The site on this chorismate mutase domain-containing protein from Streptomyces posed a problem of mixed chemistry. Its helices presented phenylalanine, methionine and leucine side chains among charged ones, so a binder had to cover a nonpolar surface while leaving nearby charges either paired or exposed to water.

The target sequence was: MDSSTMTDTTEPEARMEEARGAIDRLDMGIIDLLAQRARISAGIQQSRISSGGPRTVFSREMDVLARYRNELGADGTQIAMNVLKLCRGGADPVDSSSRPTGDVL

The starting design, a minibinder of 68 residues, was: SKPLSPPGRIYAYSILPDMLDLAERKPPRARRLIERAVRRVRRVMRRTNSLAAISEAVNDLLDIAARN

The two are predicted to dock like this:
């Protein structure tokens, strides 16, 4: 077995690994941005509870759906619906339904 | 006025179960207010596809839920 054969076989796999690594980094960035968006949304909601925030929340969410659709097509609309649900607090946070923390009451 | 898009209608409907779940954890008075507001959103959405009318109903629901 010579090095030229191993090099030919190894080079495509190395490029695949580099591409996978790049995708993993992008996914971590996307997740981080979603977490940041959720924190900001929670702050806005808290402000509404404390002092009566803006009355146009739903119409702003429609603007978000349109933006995602315009940039990413129909899949973008579906992504935006899930982002908005996540940032509103979600229907059922995973760690609240089967654990004794904050969900006891 | 502008019609609410089909994805917008789906999203609006998706809010209602979350609000009913929230209402179940509230005192009876707050629960009744939220449930009434949910029924109003459903009624408005059955009667019209107006973005403005549906937005008003949904915003009122969200305000009631936030204040109670």
């Amino acid at each position: 077995m010579d090095s030229s054969t191993m090099t030919d076989t190894t080079e495509p796999e190395a490029r695949m690994e580099e591409a996978r690594g790049a995708i993993d980094r992008l996914d971590m960035g996307i997740i981080d941005l979603l977490a940041q968006r959720a924190r900001i949304s929670a702050g806005i909601q808290q402000s509404r509870i404390s002092s009566g925030g803006p009355r146009t929340v739903f119409s702003r969410e429609m603007d978000v759906l349109a933006r995602y659709r315009n940039e990413l097509g129909a899949d973008g609309t579906q992504i935006a619906m899930n982002v908005l649900k996540l940032c509103r607090g979600g229907a059922d946070p995973v760690d609240s339904s089967s654990r004794p923390t904050g969900d006891v009451l | 006025s502008k019609p609410l898009s089909p994805p917008g209608r789906i999203y609006a409907y998706s809010i209602l179960p979350d609000m009913l779940d929230l209402a179940e954890r509230k005192p009876p008075r707050a629960r009744r207010l939220i449930e009434r507001a949910v029924r109003r959103v459903r009624r408005v959405m059955r009667r019209t596809n107006s973005l403005a009318a549906i937005s008003e109903a949904v915003n009122d629901l969200l305000d009631i839920a936030a204040r109670n």

The design met the target mainly through its first and third helices. Binder Tyr11 lay among target Phe58, Glu61, Met62, Met81 and Leu84, while binder aspartates paired with target Arg55 and Arg88. All structures and outcomes described here were computed, by predicting each complex and assessing its interface, and none was measured. Each mutant was made from, and compared with, the best design so far.

## Proline 7 to glutamate

The first edit changed proline 7 to glutamate in the binder's first helix, where the proline had rested against target Thr77. Predicted affinity rose, and the edit was kept. Glu7 lay against the same threonine, so the contacts did not explain the gain, although an acid may suit a position near target Arg69.

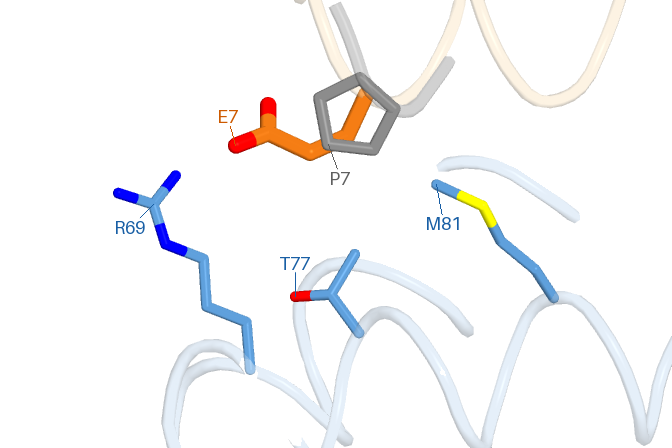
Proline 7 to glutamate near target Arg69, Thr77 and Met81, with the old side chain gray, the new one orange and target residues blue. The close-ups each come from a single predicted structure, whose polar contacts are dashed; the text counts only contacts that most of the models share.

## Aspartate 60 to alanine

Binder aspartate 60, which formed a salt bridge with target Arg55, was changed to alanine. The prediction hardly moved, and the aspartate stayed. Ala60 made no lasting contact with the target. The bridge was apparently dispensable, perhaps because binder Asp63 could pair with the same arginine.

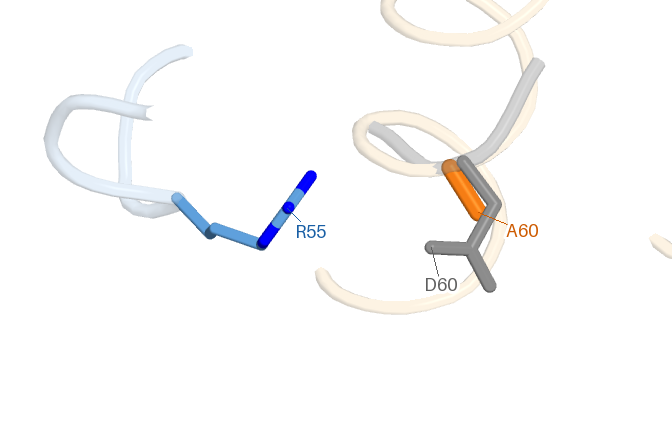
Aspartate 60 to alanine, beside target Arg55.

## Tyrosine 11 to arginine

The next mutant changed binder tyrosine 11 to arginine. The tyrosine now touched target Phe58, Glu61, Met62, Leu65, Met81 and Leu84, and made hydrogen bonds to Glu61 and Arg88. Predicted affinity fell sharply, and the edit was dropped. The mutant could not be placed reliably on the target. A flexible, charged chain was probably a poor substitute for a ring in such nonpolar surroundings.

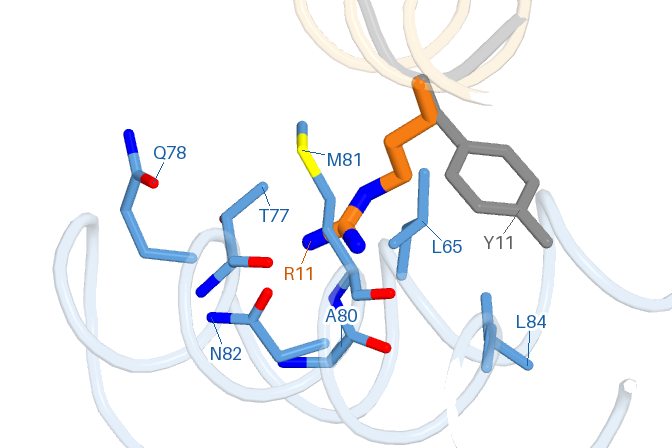
Tyrosine 11 to arginine, laid onto the earlier design's pose near target Leu65, Met81 and Leu84.

## Tyrosine 11 to isoleucine and leucine 22 to methionine

Two binder edits came together: tyrosine 11 to isoleucine, within that same pocket, and leucine 22 to methionine, at a position with no regular target contact. The mutant came out far behind in the prediction, and neither edit was kept. Its binding geometry was uncertain. Losing the ring and hydroxyl of Tyr11 seemed the likelier cause, though the two edits were not separated.

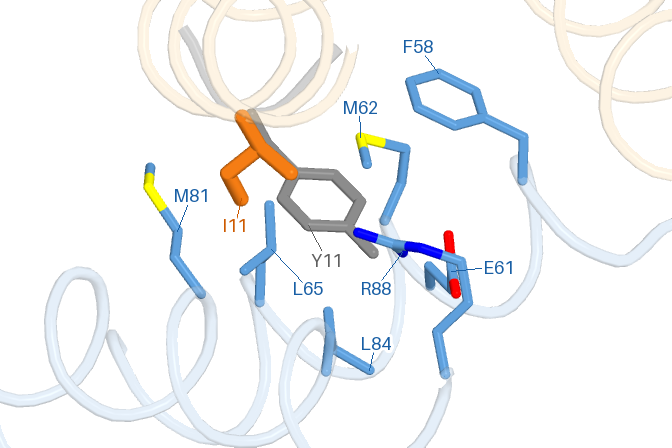
Tyrosine 11 to isoleucine, superimposed on the earlier pose among target Phe58, Glu61, Met62 and Met81.

## Leucine 62 to valine

On the binder's third helix, leucine 62, which only grazed target Val57 and Arg88, was shortened to valine. Predicted affinity was essentially unchanged, so leucine remained. Val62 just reached target Gln45, suggesting that one marginal contact had been traded for another.

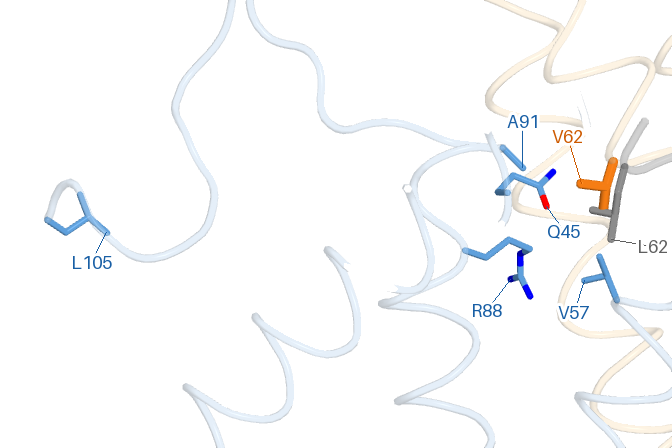
Leucine 62 to valine, with target Gln45, Val57 and Arg88.

## Tyrosine 11 to tryptophan

Changing binder tyrosine 11 to tryptophan enlarged the ring that sat in the pocket and hydrogen-bonded to target Glu61 and Arg88. A large fall in predicted affinity followed, and tyrosine was retained. Trp11 kept the same packing partners and the bond to Glu61, and also reached target Lys85, but it lost the bond to Arg88. Aromatic character alone was evidently insufficient, and the size of the phenol or the placement of its hydroxyl probably mattered.

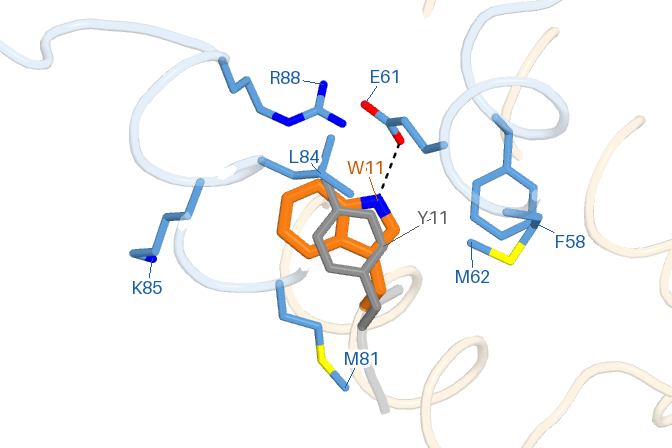
Tyrosine 11 to tryptophan, among target Phe58, Glu61, Met81, Lys85 and Arg88.

## Serine 14 to arginine and serine 55 to alanine

This mutant changed binder serine 14 to arginine and serine 55 to alanine. Ser14 had no consistent partner, while Ser55 lay against target Phe58. The pair came out ahead in the prediction, and both edits were carried forward.

Arg14 lay along target Met81 and hydrogen-bonded to Gln78 and Asn82, while Ala55 stayed against Phe58. Elsewhere, binder Asp18 regained the salt bridge to target Arg88 seen in the starting design. Arginine plausibly spanned a gap that serine could not, and alanine may have better suited a phenyl ring, but neither could be credited alone.

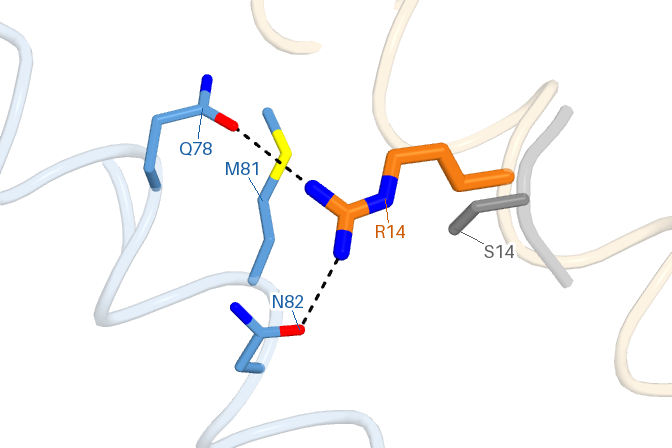
Serine 14 to arginine, with target Gln78, Met81 and Asn82.

## Isoleucine 15 to tryptophan

Binder isoleucine 15, another neighbour of target Phe58, was changed to tryptophan. Predicted affinity fell steeply, and the edit was discarded. No dependable model of the complex emerged. With several binder side chains already gathered around Phe58, there may have been no room for an indole.

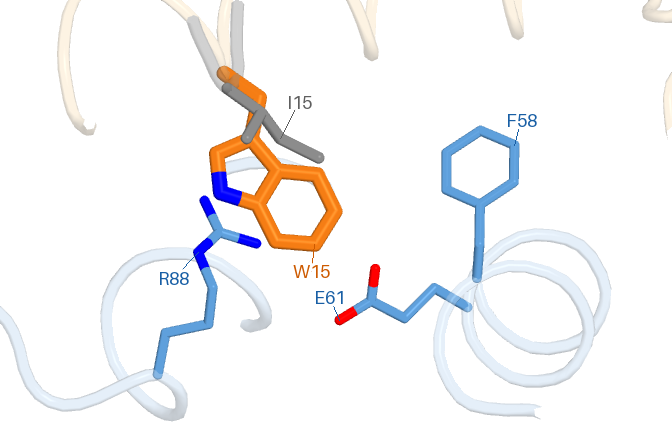
Isoleucine 15 to tryptophan, laid onto the earlier pose beside target Phe58, Glu61 and Arg88.

## Leucine 62 to tyrosine

Binder leucine 62, still at the edge of contact with target Val57 and Arg88, was next changed to tyrosine. Predicted affinity rose, making this the best design so far. Tyr62 packed against target Val57, Glu61 and Arg88 and hydrogen-bonded to Glu61, although binder Arg14 lost its bond to target Asn82. The longer side chain probably filled space that leucine and valine had left open, while its hydroxyl gave the glutamate a polar partner.

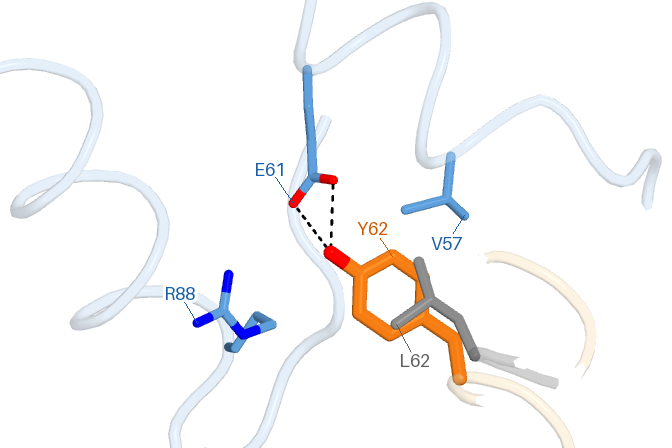
Leucine 62 to tyrosine, with target Val57, Glu61 and Arg88.

## Glutamate 56 to tyrosine

Binder glutamate 56, linked to target Arg55 by a backbone hydrogen bond, was changed to tyrosine. The two designs came out about level in the prediction, and glutamate stayed. Tyr56 merely brushed Arg55, which suggested that this side chain contributed little in either form.

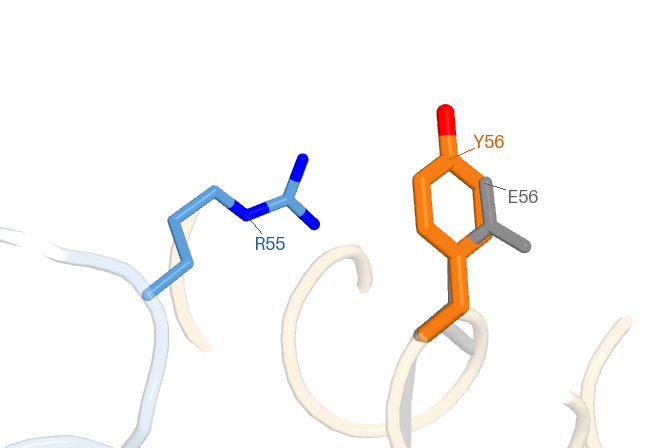
Glutamate 56 to tyrosine, beside target Arg55.

## Arginine 14 to leucine

The edit of binder arginine 14 to leucine replaced a residue that hydrogen-bonded to target Gln78 and lay along Met81. The mutant came out behind in the prediction and was set aside. Leu14 lost the hydrogen bond and scarcely reached Met81. Although leucine is chemically compatible with methionine, the position appeared to need more length, a charged tip or both.

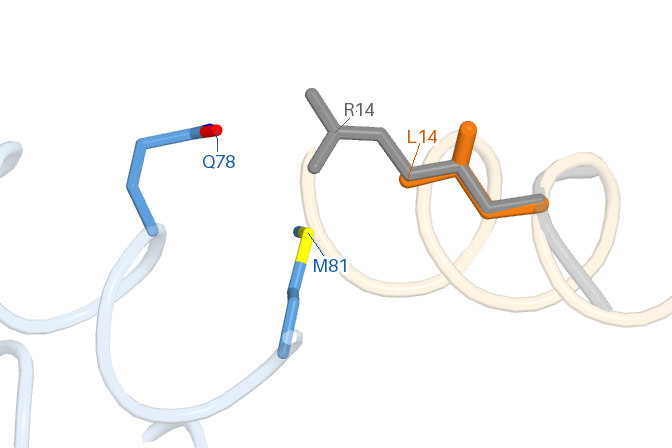
Arginine 14 to leucine, with target Gln78 and Met81.

## Leucine 22 to histidine

Binder leucine 22, by now in faint contact with target Ala91, was changed to histidine. Predicted affinity held steady, and the edit was not adopted. His22 found no stable partner, consistent with a position at the periphery of the interface.

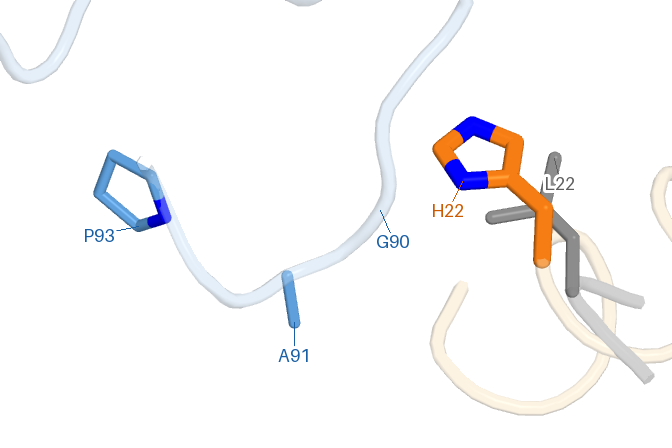
Leucine 22 to histidine, near target Gly90, Ala91 and Pro93.

## Leucine 4 to methionine and arginine 14 to leucine

Here binder leucine 4 to methionine was combined with arginine 14 to leucine. Leu4, in a loop, had covered target Phe58 and Met62, while Arg14 engaged target Gln78 and Met81. The prediction put this mutant far behind, and both edits were rejected. Met4 retained only Phe58, and Leu14 made glancing contact with target Met81 and Arg88. Since Leu14 alone had cost less, the methionine probably added to the loss, perhaps by giving up the contact with Met62.

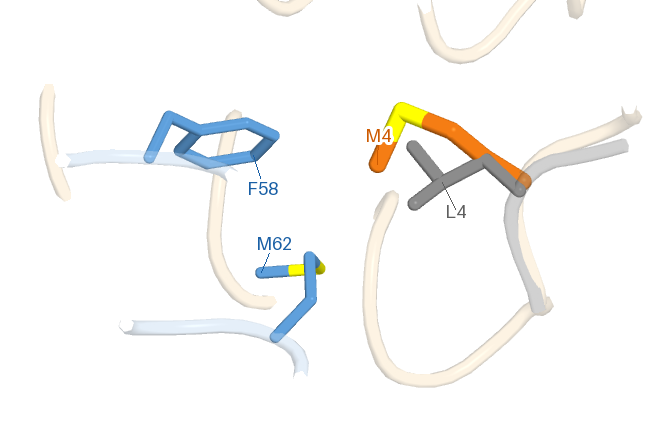
Leucine 4 to methionine, with target Phe58 and Met62.

## Tyrosine 11 to arginine in a later design

Binder tyrosine 11 to arginine recurred, now with Arg14, Ala55 and Tyr62 in place. The tyrosine had retained its pocket contacts and both hydrogen bonds, and also pressed against target Arg88. Once more predicted affinity fell heavily, and tyrosine stayed. The mutant again lacked a reliable placement, suggesting that the gains elsewhere could not compensate for losing this ring.

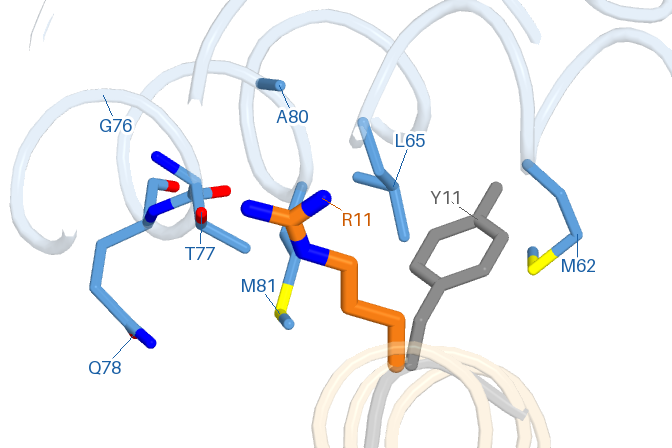
Tyrosine 11 to arginine, superimposed on the earlier design's pose near target Met62, Leu65, Thr77 and Met81.

## Glutamate 7 to aspartate and aspartate 18 to leucine

Two binder acids were edited together, glutamate 7 to aspartate and aspartate 18 to leucine. By this stage Glu7 touched target Thr77 and formed a salt bridge with Arg69, while Asp18 bridged target Lys85 and Arg88. The mutant came out far behind in the prediction and was not retained. Its contacts could not be assigned with confidence. Leucine cannot form salt bridges, and a shorter acid might miss Arg69, but the share of each edit remained unknown.

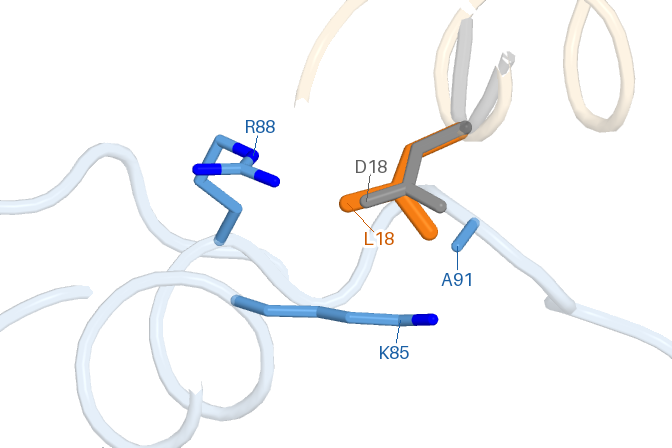
Aspartate 18 to leucine, laid onto the earlier pose near target Lys85, Arg88 and Ala91.

## Arginine 14 to lysine

Binder arginine 14, the partner of target Gln78 and Met81, was changed to lysine. Predicted affinity stayed about the same, and arginine was kept. Lys14 lay against Met81 without the bond to Gln78. Taken with the leucine result, this implied that a long, positively charged chain mattered more than that particular hydrogen bond.

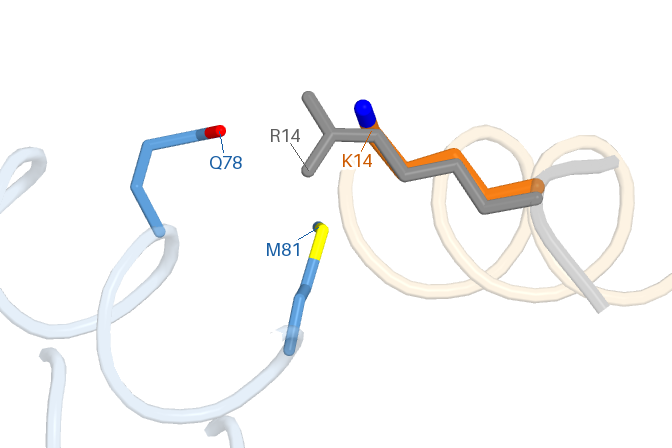
Arginine 14 to lysine, with target Gln78 and Met81.

## What the predictions favored

The best design overall carried four edits: proline 7 to glutamate, serine 14 to arginine, serine 55 to alanine and leucine 62 to tyrosine. It came out far ahead of the starting design in the prediction, with a confidently modelled interface.

Its sequence was: SKPLSPEGRIYAYRILPDMLDLAERKPPRARRLIERAVRRVRRVMRRTNSLAAIAEAVNDLYDIAARN

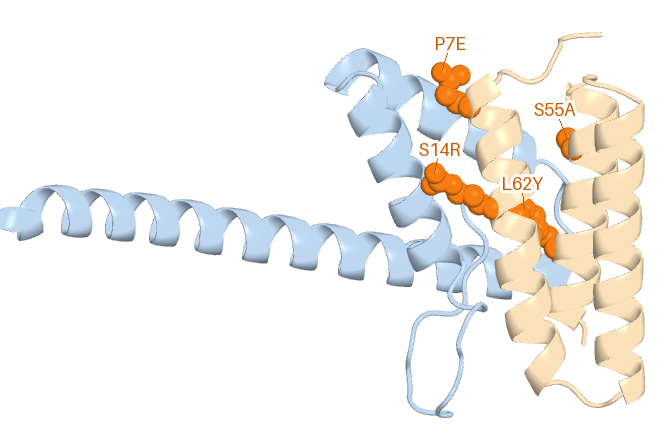
The whole final complex, with the target pale blue, the binder pale orange and the side chains that differ from the start as orange spheres.

Above all, the predictions favored tyrosine at binder position 11, its ring in the pocket lined by target Phe58, Met62, Leu65, Met81 and Leu84, with hydrogen bonds to Glu61 and Arg88. A second tyrosine at binder position 62 engaged the same charged pair. Around target Phe58, the favored design placed small or medium nonpolar side chains, including Leu4, Ile15 and Ala55.

At the margins, the predictions preferred arginine or lysine at binder position 14, beside target Met81. They also supported binder Glu7 facing target Arg69 and binder Asp18 facing target Lys85 and Arg88, although these acids were only replaced together. Binder positions 22, 56 and 60 tolerated the single edits tried. The changes to avoid were replacing Tyr11, even with another aromatic such as tryptophan, adding bulk at position 15, placing leucine at position 14, and probably disturbing Leu4 or the two acids of the first helix.